# Nanobody design against a DUF721 domain-containing protein

The target is a DUF721 domain-containing protein from a Poribacteria bacterium: MMQYKNTKKNLTEFQSAVVEVYRQQLAKYLPGVDILDAFATDGIIQVRLNDAAMRDFATGKRVVRLAIKVEDQFNVTLLPHVIPHEN

The starting nanobody, numbered sequentially rather than by an antibody scheme, is: QVQLVESGGGLAQAGGSLRLSCAASGRTFDTFASAWFRQPPGKEREFVAAGIWSEGSTYYADSVKGRFTISRDNAKNTVYLQMNSLKPEDTAVYYCAAFVRSSGGSRNTIAYWGQGTQVTVSS

Co-folded model of the target and the binder:
């Protein structure tokens, strides 16, 4: 019933809780990797990250591993994307 | 039929405490996670806390960390929000949610919501 509107985010309140948990995991384990935006398409939560997510291979792996943990905890599909060079 | 009923709200002084309860009425269901959201006056509903019961993980909004604790009593099928060190900005209608996995092979979650309980914190 409660959905976020405007800005093309299209997140339900449940989905917004999932994104917030992922943000906290990133802040804890990968400081500097930040969420720029999030939206849902067809029940899939998509999270746009800053380019710190690509700073090295180990960071990229950890971004994905943290997302998989959150996916399993909340029974969702959560796809992190890196946004190349955007101001 | 399952409904969630929040209780324990009311008026508190800044620095005080309240304990919210969220009980399922009617048939029980197999929840894997629960959450609390709140809607401050004139604002959108915002996340407060979540619990993942199979592994005992809990998560909190930054504004409530260290002050609020989510928990569950499995025997009573009741979820709690212990609210300590209350501030006027905690004033809101608080809603609980229960999350149930859908059957089959899809990763869908069904959310059940309560009708809310008012918390008012005066200075």
């Amino acid at each position: 019933m409660m959905q976020y509107k405007n800005t093309k985010k299209n997140l339900t309140e449940f989905q917004s809780a999932v994104v917030e948990v992922y943000r906290q995991q990133l802040a804890k384990y990968l400081p500097g990797v930040d969420i720029l935006d999030a939206f849902a398409t067809d029940g899939i939560i998509q999270v746009r990250l800053n380019d710190a997510a690509m700073r090295d291979f180990a960071t990229g792996k950890r971004v994905v591993r943290l997302a998989i943990k959150v996916e399993d905890q909340f029974n969702v599909t959560l796809l992190p994307h890196v946004i190349p060079h955007e101001n | 039929q399952v409904q969630l009923v929040e209780s324990g709200g009311g008026l508190a002084q800044a620095g005080g405490s309240l304990r919210l309860s969220c009980a399922a009425s009617g048939r029980t269901f197999d929840t894997f996670a629960s959450a609390w959201f709140r809607q401050p006056p004139g604002k959108e509903r915002e996340f407060v806390a979540a619990g993942i019961w199979s592994e005992g993980s809990t998560y909190y909004a930054d504004s409530v960390k260290g002050r609020f604790t989510i928990s569950r009593d499995n025997a009573k099928n009741t979820v709690y929000l212990q609210m300590n060190s209350l501030k006027p900005e905690d004033t809101a209608v608080y809603y609980c949610a229960a999350f149930v996995r859908s059957s089959g092979g899809s990763r869908n979650t069904i959310a059940y919501w309560g009708q809310g309980t008012q918390v008012t914190v005066s200075s």

All structures and outcomes here come from prediction, not measurement.

## The three CDR loops

F32H changes a CDR1 residue with no known partner, since the starting nanobody, our initial incumbent, has no reliable placement on the target. With this as the only difference, would predicted binding stay the same? No, it would decrease. The histidine version also lacks a reliable placement, so contacts cannot explain the drop.

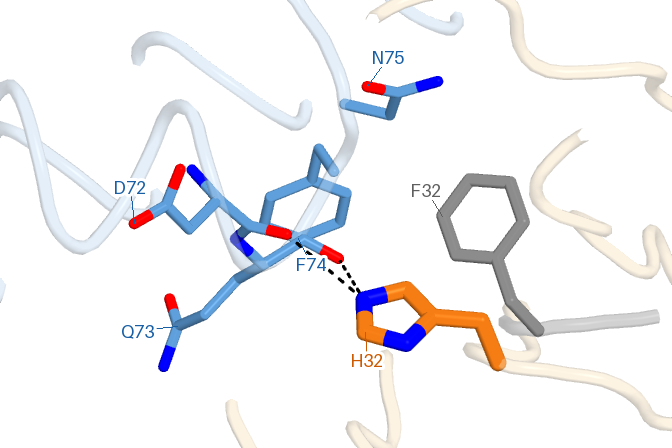
Binder F32H is shown near target D72, Q73, F74 and N75, with the old side chain gray, the new one orange and target residues blue. Here and below, any dashes link polar atoms that lie close in one sampled model; the description keeps to bonds found in a majority of the models.

R101Q removes a positive charge from CDR3, where the arginine has no established contact. Is that bad news for predicted binding? Yes, it is. The complex remains uncertain, and the incumbent stays.

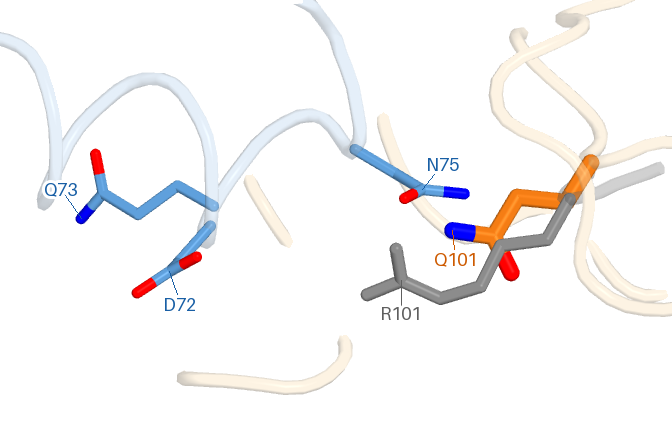
Binder R101Q is shown near target D72, Q73 and N75.

Y59V/R101G shrinks a CDR2 tyrosine and the same arginine, neither with a known partner. How does the pair change predicted affinity? It probably lowers it. No clear binding mode appears, and neither replacement can be blamed alone.

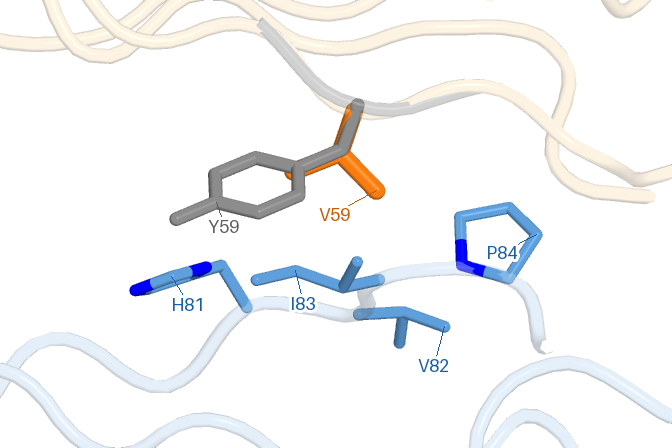
Binder Y59V is shown near target H81, V82, I83 and P84, with the old binder laid onto the new pose.

F99V trades a CDR3 ring, whose contacts are unknown, for a short branched side chain. Would modelled binding be unchanged? No, it would fall. Valine yields no trustworthy interface either, so F99 stays.

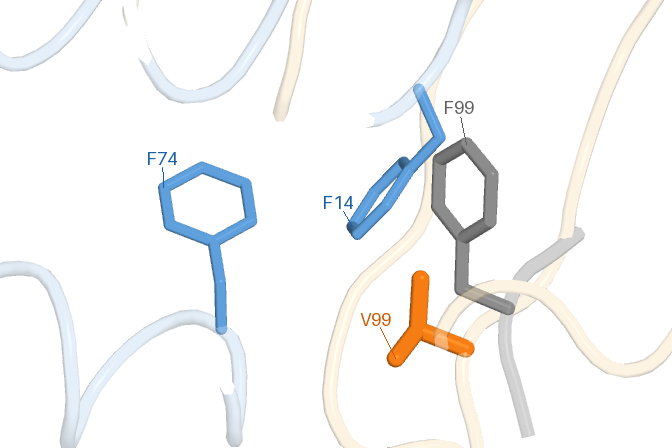
Binder F99V is shown near target F14 and F74.

Y59D/R101I adds an acid to CDR2 and a hydrophobic side chain to CDR3, again at positions without assigned contacts. Does this hurt predicted binding? Yes, it does. The placement is still unresolved, and the two effects cannot be separated.

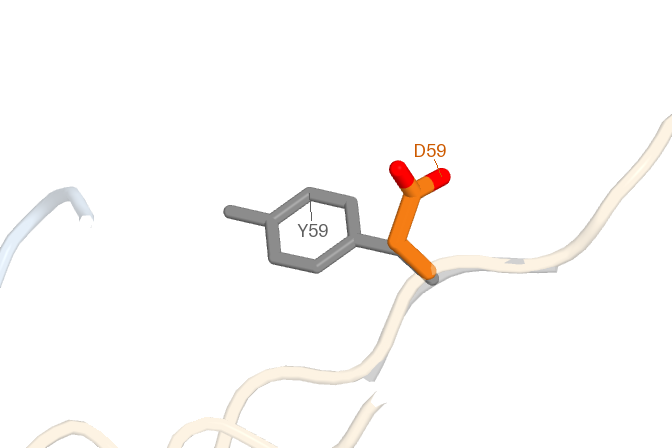
Binder Y59D is shown with the old binder laid onto the new pose and no target residue close enough to draw.

Y59T acts on the tyrosine alone, keeping a hydroxyl but removing a ring with no known partner. What happens to expected affinity? It probably drops. The ring may matter, though no dependable complex shows why.

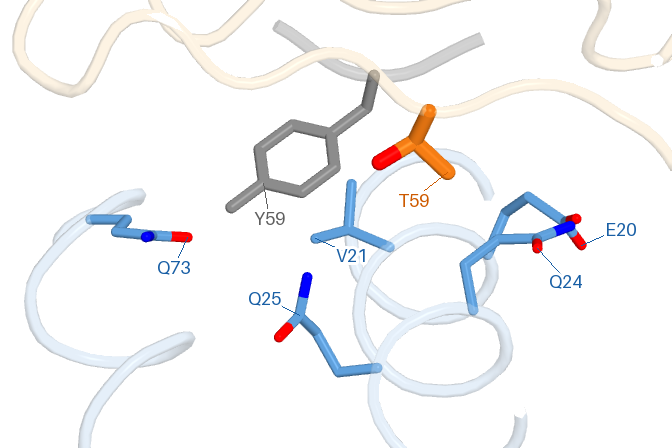
Binder Y59T is shown near target E20, V21, Q24, Q25 and Q73.

R101N puts a short, neutral amide in place of the CDR3 arginine, whose contacts remain undefined. Would predicted binding hold steady? No, it would weaken. As with glutamine, there is no settled interface to interpret.

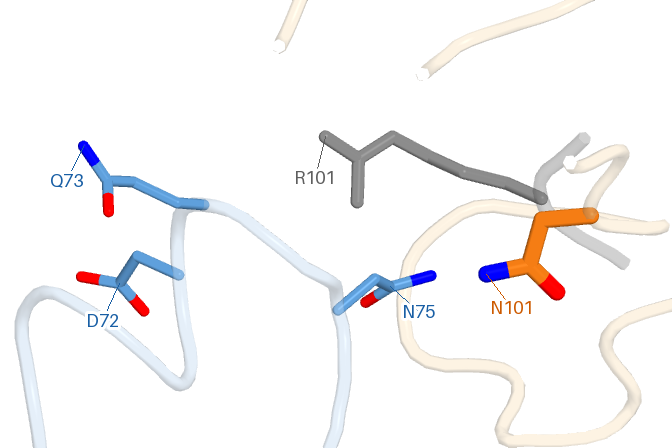
Binder R101N is shown near target D72, Q73 and N75.

F32D/E55R adds a negative charge to CDR1 and reverses one in CDR2, where neither old residue has an established partner. Is this bad news for modelled binding? Yes, it is. The docking stays uncertain, and either replacement could be responsible.

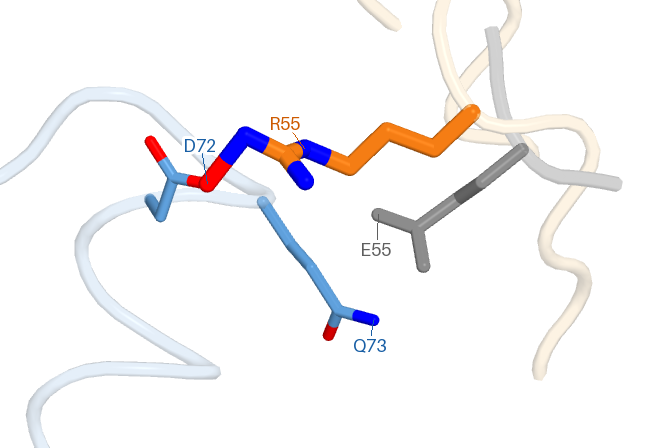
The E55R replacement of binder design F32D/E55R is shown near target D72 and Q73.

## Along CDR3

R107P swaps a flexible, charged residue with no known contacts for one that constrains the backbone. How does it change predicted affinity? It probably lowers it. Proline may distort the loop, but the structure is too uncertain to say.

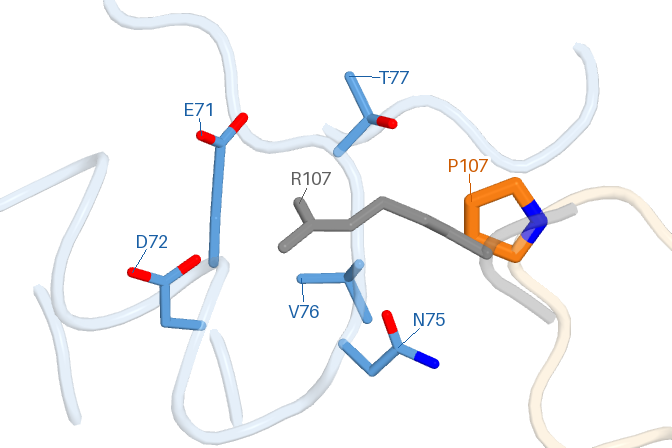
Binder R107P is shown near target E71, D72, N75, V76 and T77.

R101Y offers an aromatic ring where the arginine still has no assigned partner. Would computed binding remain the same? No, it would decrease. The complex is again unresolved, and nothing tried here has improved on arginine.

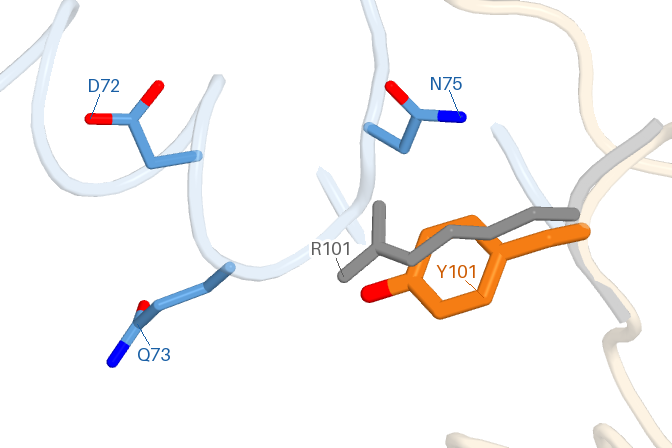
Binder R101Y is shown near target D72, Q73 and N75.

R107K keeps the positive charge of an arginine whose contacts are unknown. Does so mild a replacement harm predicted binding? Yes, it does. No reliable interface appears, but the result hints that charge alone is not enough here.

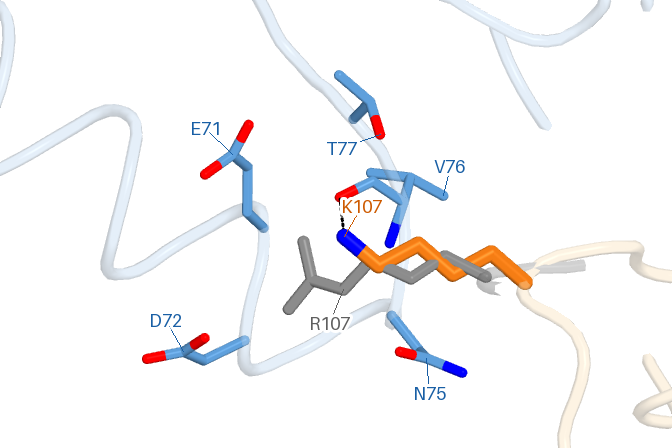
Binder R107K is shown near target E71, D72, N75, V76 and T77.

R107E reverses that charge, still with no contacts to guide a guess. Which way does expected affinity move? Probably down, and the placement remains uncertain. Since proline, lysine and glutamate all fall short, arginine's own shape and hydrogen bonding may matter.

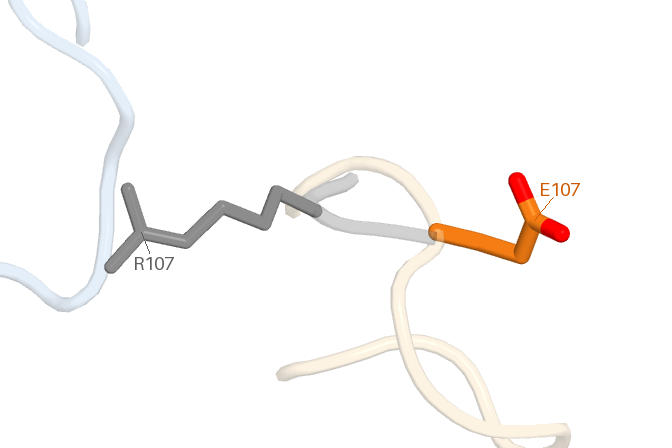
Binder R107E is shown with the old binder laid onto the new pose and no target residue close enough to draw.

F99L replaces the phenylalanine, which has no established partner, with a branched aliphatic side chain. Would predicted binding stay the same? No, it would increase greatly, and this design becomes the incumbent. The nanobody now has a well-defined placement, with L99 against the helical target residue F14. Since valine did not help, a smaller hydrophobic residue is not sufficient. Leucine plausibly reaches farther than valine while fitting more easily than a rigid ring.

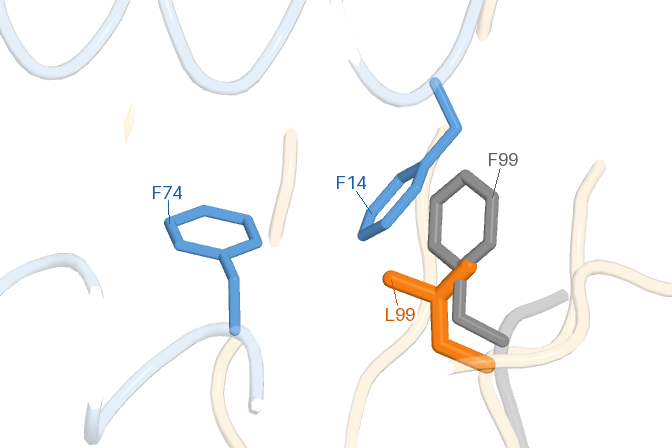
Binder F99L is shown near target F14 and F74.

## CDR1 and CDR2 at the end of a target helix

F32H returns, now on the incumbent carrying L99, where binder F32 rests against target F74 and N75. Is it bad news for predicted binding? Yes, it is, and F32 stays. H32 forms a hydrogen bond to the backbone of target Q73 but gives up the ring's contacts, and binder N108 loses its backbone-to-backbone hydrogen bond with target N75. Histidine fares worse in both settings, suggesting that a nonpolar ring is worth more here than a new polar contact.

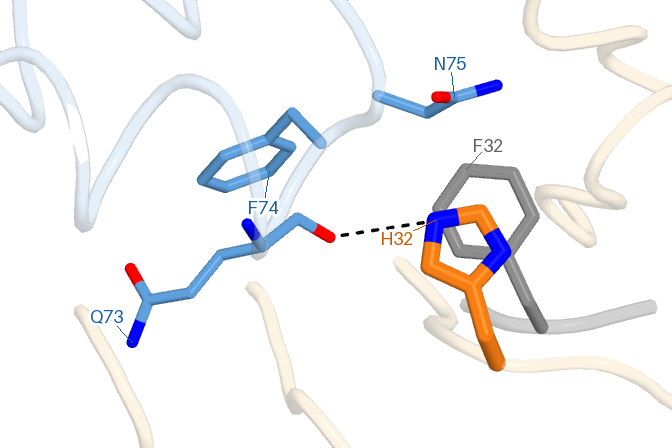
Binder F32H is shown near target Q73, F74 and N75.

E55D shortens a CDR2 acid that both lies against target Q73 and forms a hydrogen bond with it. How does this change predicted affinity? It probably raises it, and the design becomes the incumbent. D55 keeps the hydrogen bond without the packing. A shorter side chain may hold that bond with less loss of flexibility, though the contacts alone do not explain the gain.

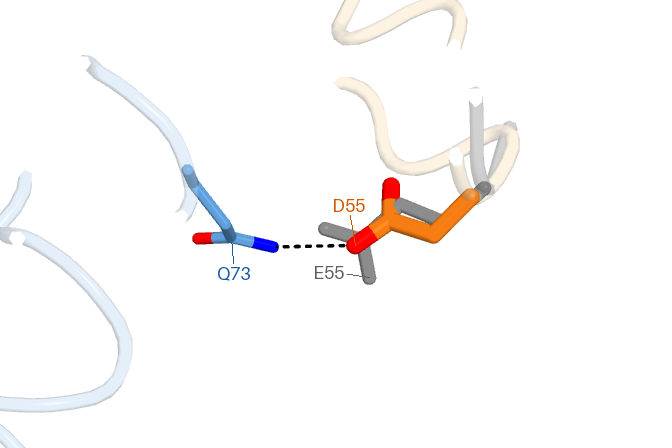
Binder E55D is shown near target Q73.

## The loops around target F14 and N75

R107P/T109L alters two well-connected CDR3 residues. R107 forms a salt bridge with target D72, hydrogen-bonds to the E71 backbone, and lies against E71 and V76. T109 touches target F14 and hydrogen-bonds to the backbone of F74 and N75 and to the N75 side chain. Would modelled binding remain the same? No, it would fall sharply, so the pair is dropped. The nanobody loses its reliable placement, probably because neither new side chain can supply those polar bonds. How the loss divides between them is unknown.

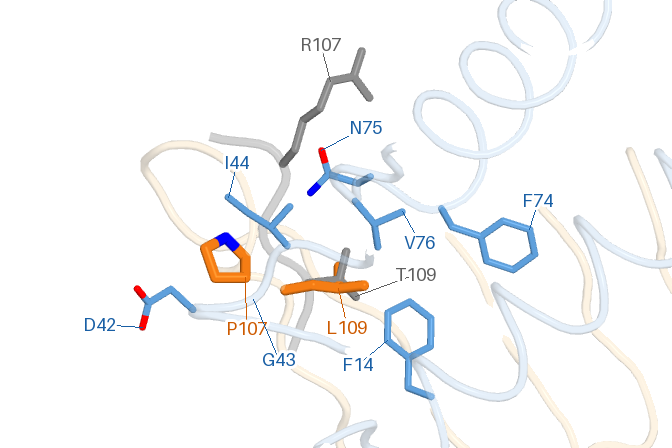
Binder R107P/T109L is laid onto the earlier design's pose, near target F14, D42, G43, I44, F74, N75 and V76.

S102G removes a small CDR3 side chain that makes no lasting contact with the target. Is that bad news for predicted binding? No, it is neither good nor bad, and the incumbent stays. G102 only grazes target N75. Binder R107 gains contact with N75, while binder F47 loses contact with target V21. These shifts may offset each other, and the serine seems to contribute little.

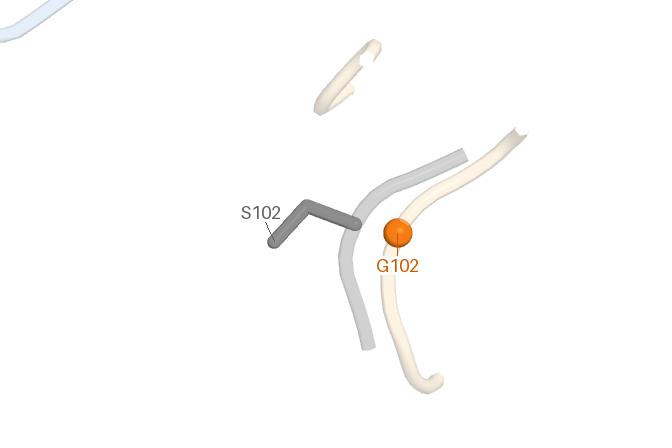
Binder S102G is shown with no target residue close enough to draw.

T109D puts a charge in place of the threonine that touches target F14 and hydrogen-bonds to F74 and N75. What does it do to expected affinity? It probably lowers it, so T109 stays. D109 bonds to target T12 instead, and target N75 also loses its contact with binder R101 and its hydrogen bond to the N108 backbone. The likely reason is that threonine's hydroxyl can donate a hydrogen bond to a backbone carbonyl, which a charged aspartate cannot, while its methyl group suits an aromatic neighbor.

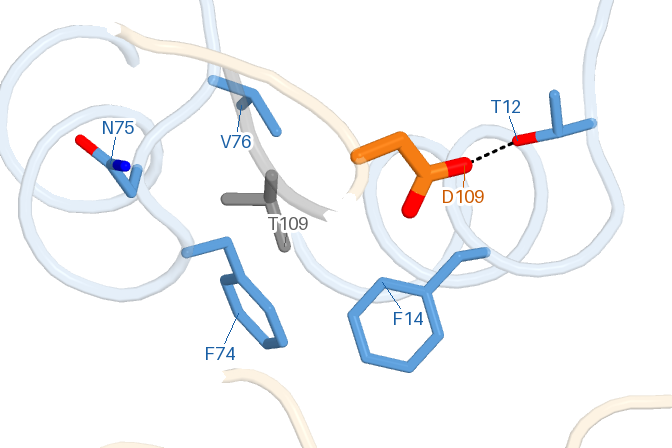
Binder T109D is shown near target T12, F14, F74, N75 and V76.

F29S/A111I makes a CDR1 residue small and polar and enlarges one in CDR3. Neither old residue has a persistent contact with the target. Would predicted binding be unchanged? No, it would increase, and both replacements are kept. S29 still makes no steady contact, whereas I111 reaches target F14. Binder T109 loses its bond to the N75 side chain but keeps those to the target backbone. Extra hydrophobic cover for F14 is a plausible reason for the gain, but neither replacement is tested alone.

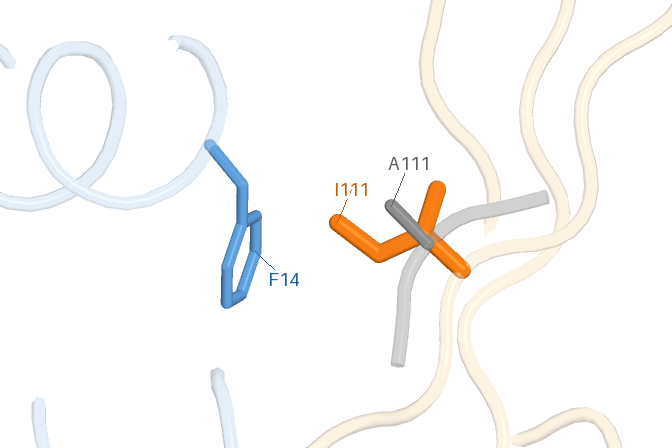
The A111I replacement of binder design F29S/A111I is shown near target F14.

## What this target wants

The best design carries F29S/E55D/F99L/A111I and is predicted to bind far better than the start, with a well-defined interface: QVQLVESGGGLAQAGGSLRLSCAASGRTSDTFASAWFRQPPGKEREFVAAGIWSDGSTYYADSVKGRFTISRDNAKNTVYLQMNSLKPEDTAVYYCAALVRSSGGSRNTIIYWGQGTQVTVSS

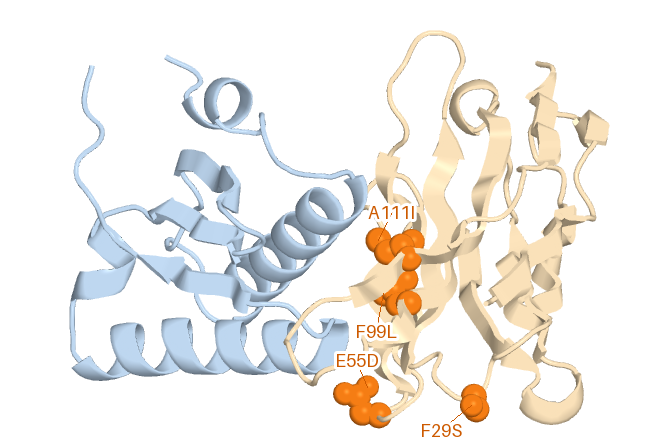
The final complex is shown with the target pale blue, the binder pale orange and the side chains that differ from the start as orange spheres.

The predictions favor well-fitted nonpolar contact around target F14, supplied by binder L99, T109 and I111. Position 99 offers the clearest lesson, with leucine preferred over both phenylalanine and valine.

At target E71 to V76, where a helix runs into a loop, they favor a mix of packing and polar bonds. Binder F32, A50, I52 and Y59 surround target F74, while D55, S57 and Y59 hydrogen-bond to Q73, with the shorter acid preferred at 55. Binder R101 lies against target N75, and the N108 backbone bonds to it. Position 107 suits an arginine, which pairs with target D72 and bonds to the backbone of E71 and V76. Position 109 suits a small hydroxyl-bearing residue that can bond to the backbone of F74 and N75.

The framework also contributes, although it is never varied. Binder F37 and F47 cover target E13, A17 and V21 between them, and the Y60 backbone bonds to target Q24. Binder R45 forms a salt bridge with target E13, as binder D62 does with target R23, despite lying near the like-charged E20.

The predictions argue against histidine at 32, aspartate at 109 and the R107P/T109L pair. More tentatively, since those comparisons lack a reliable complex, they also favor leaving Y59, R101 and R107 in place.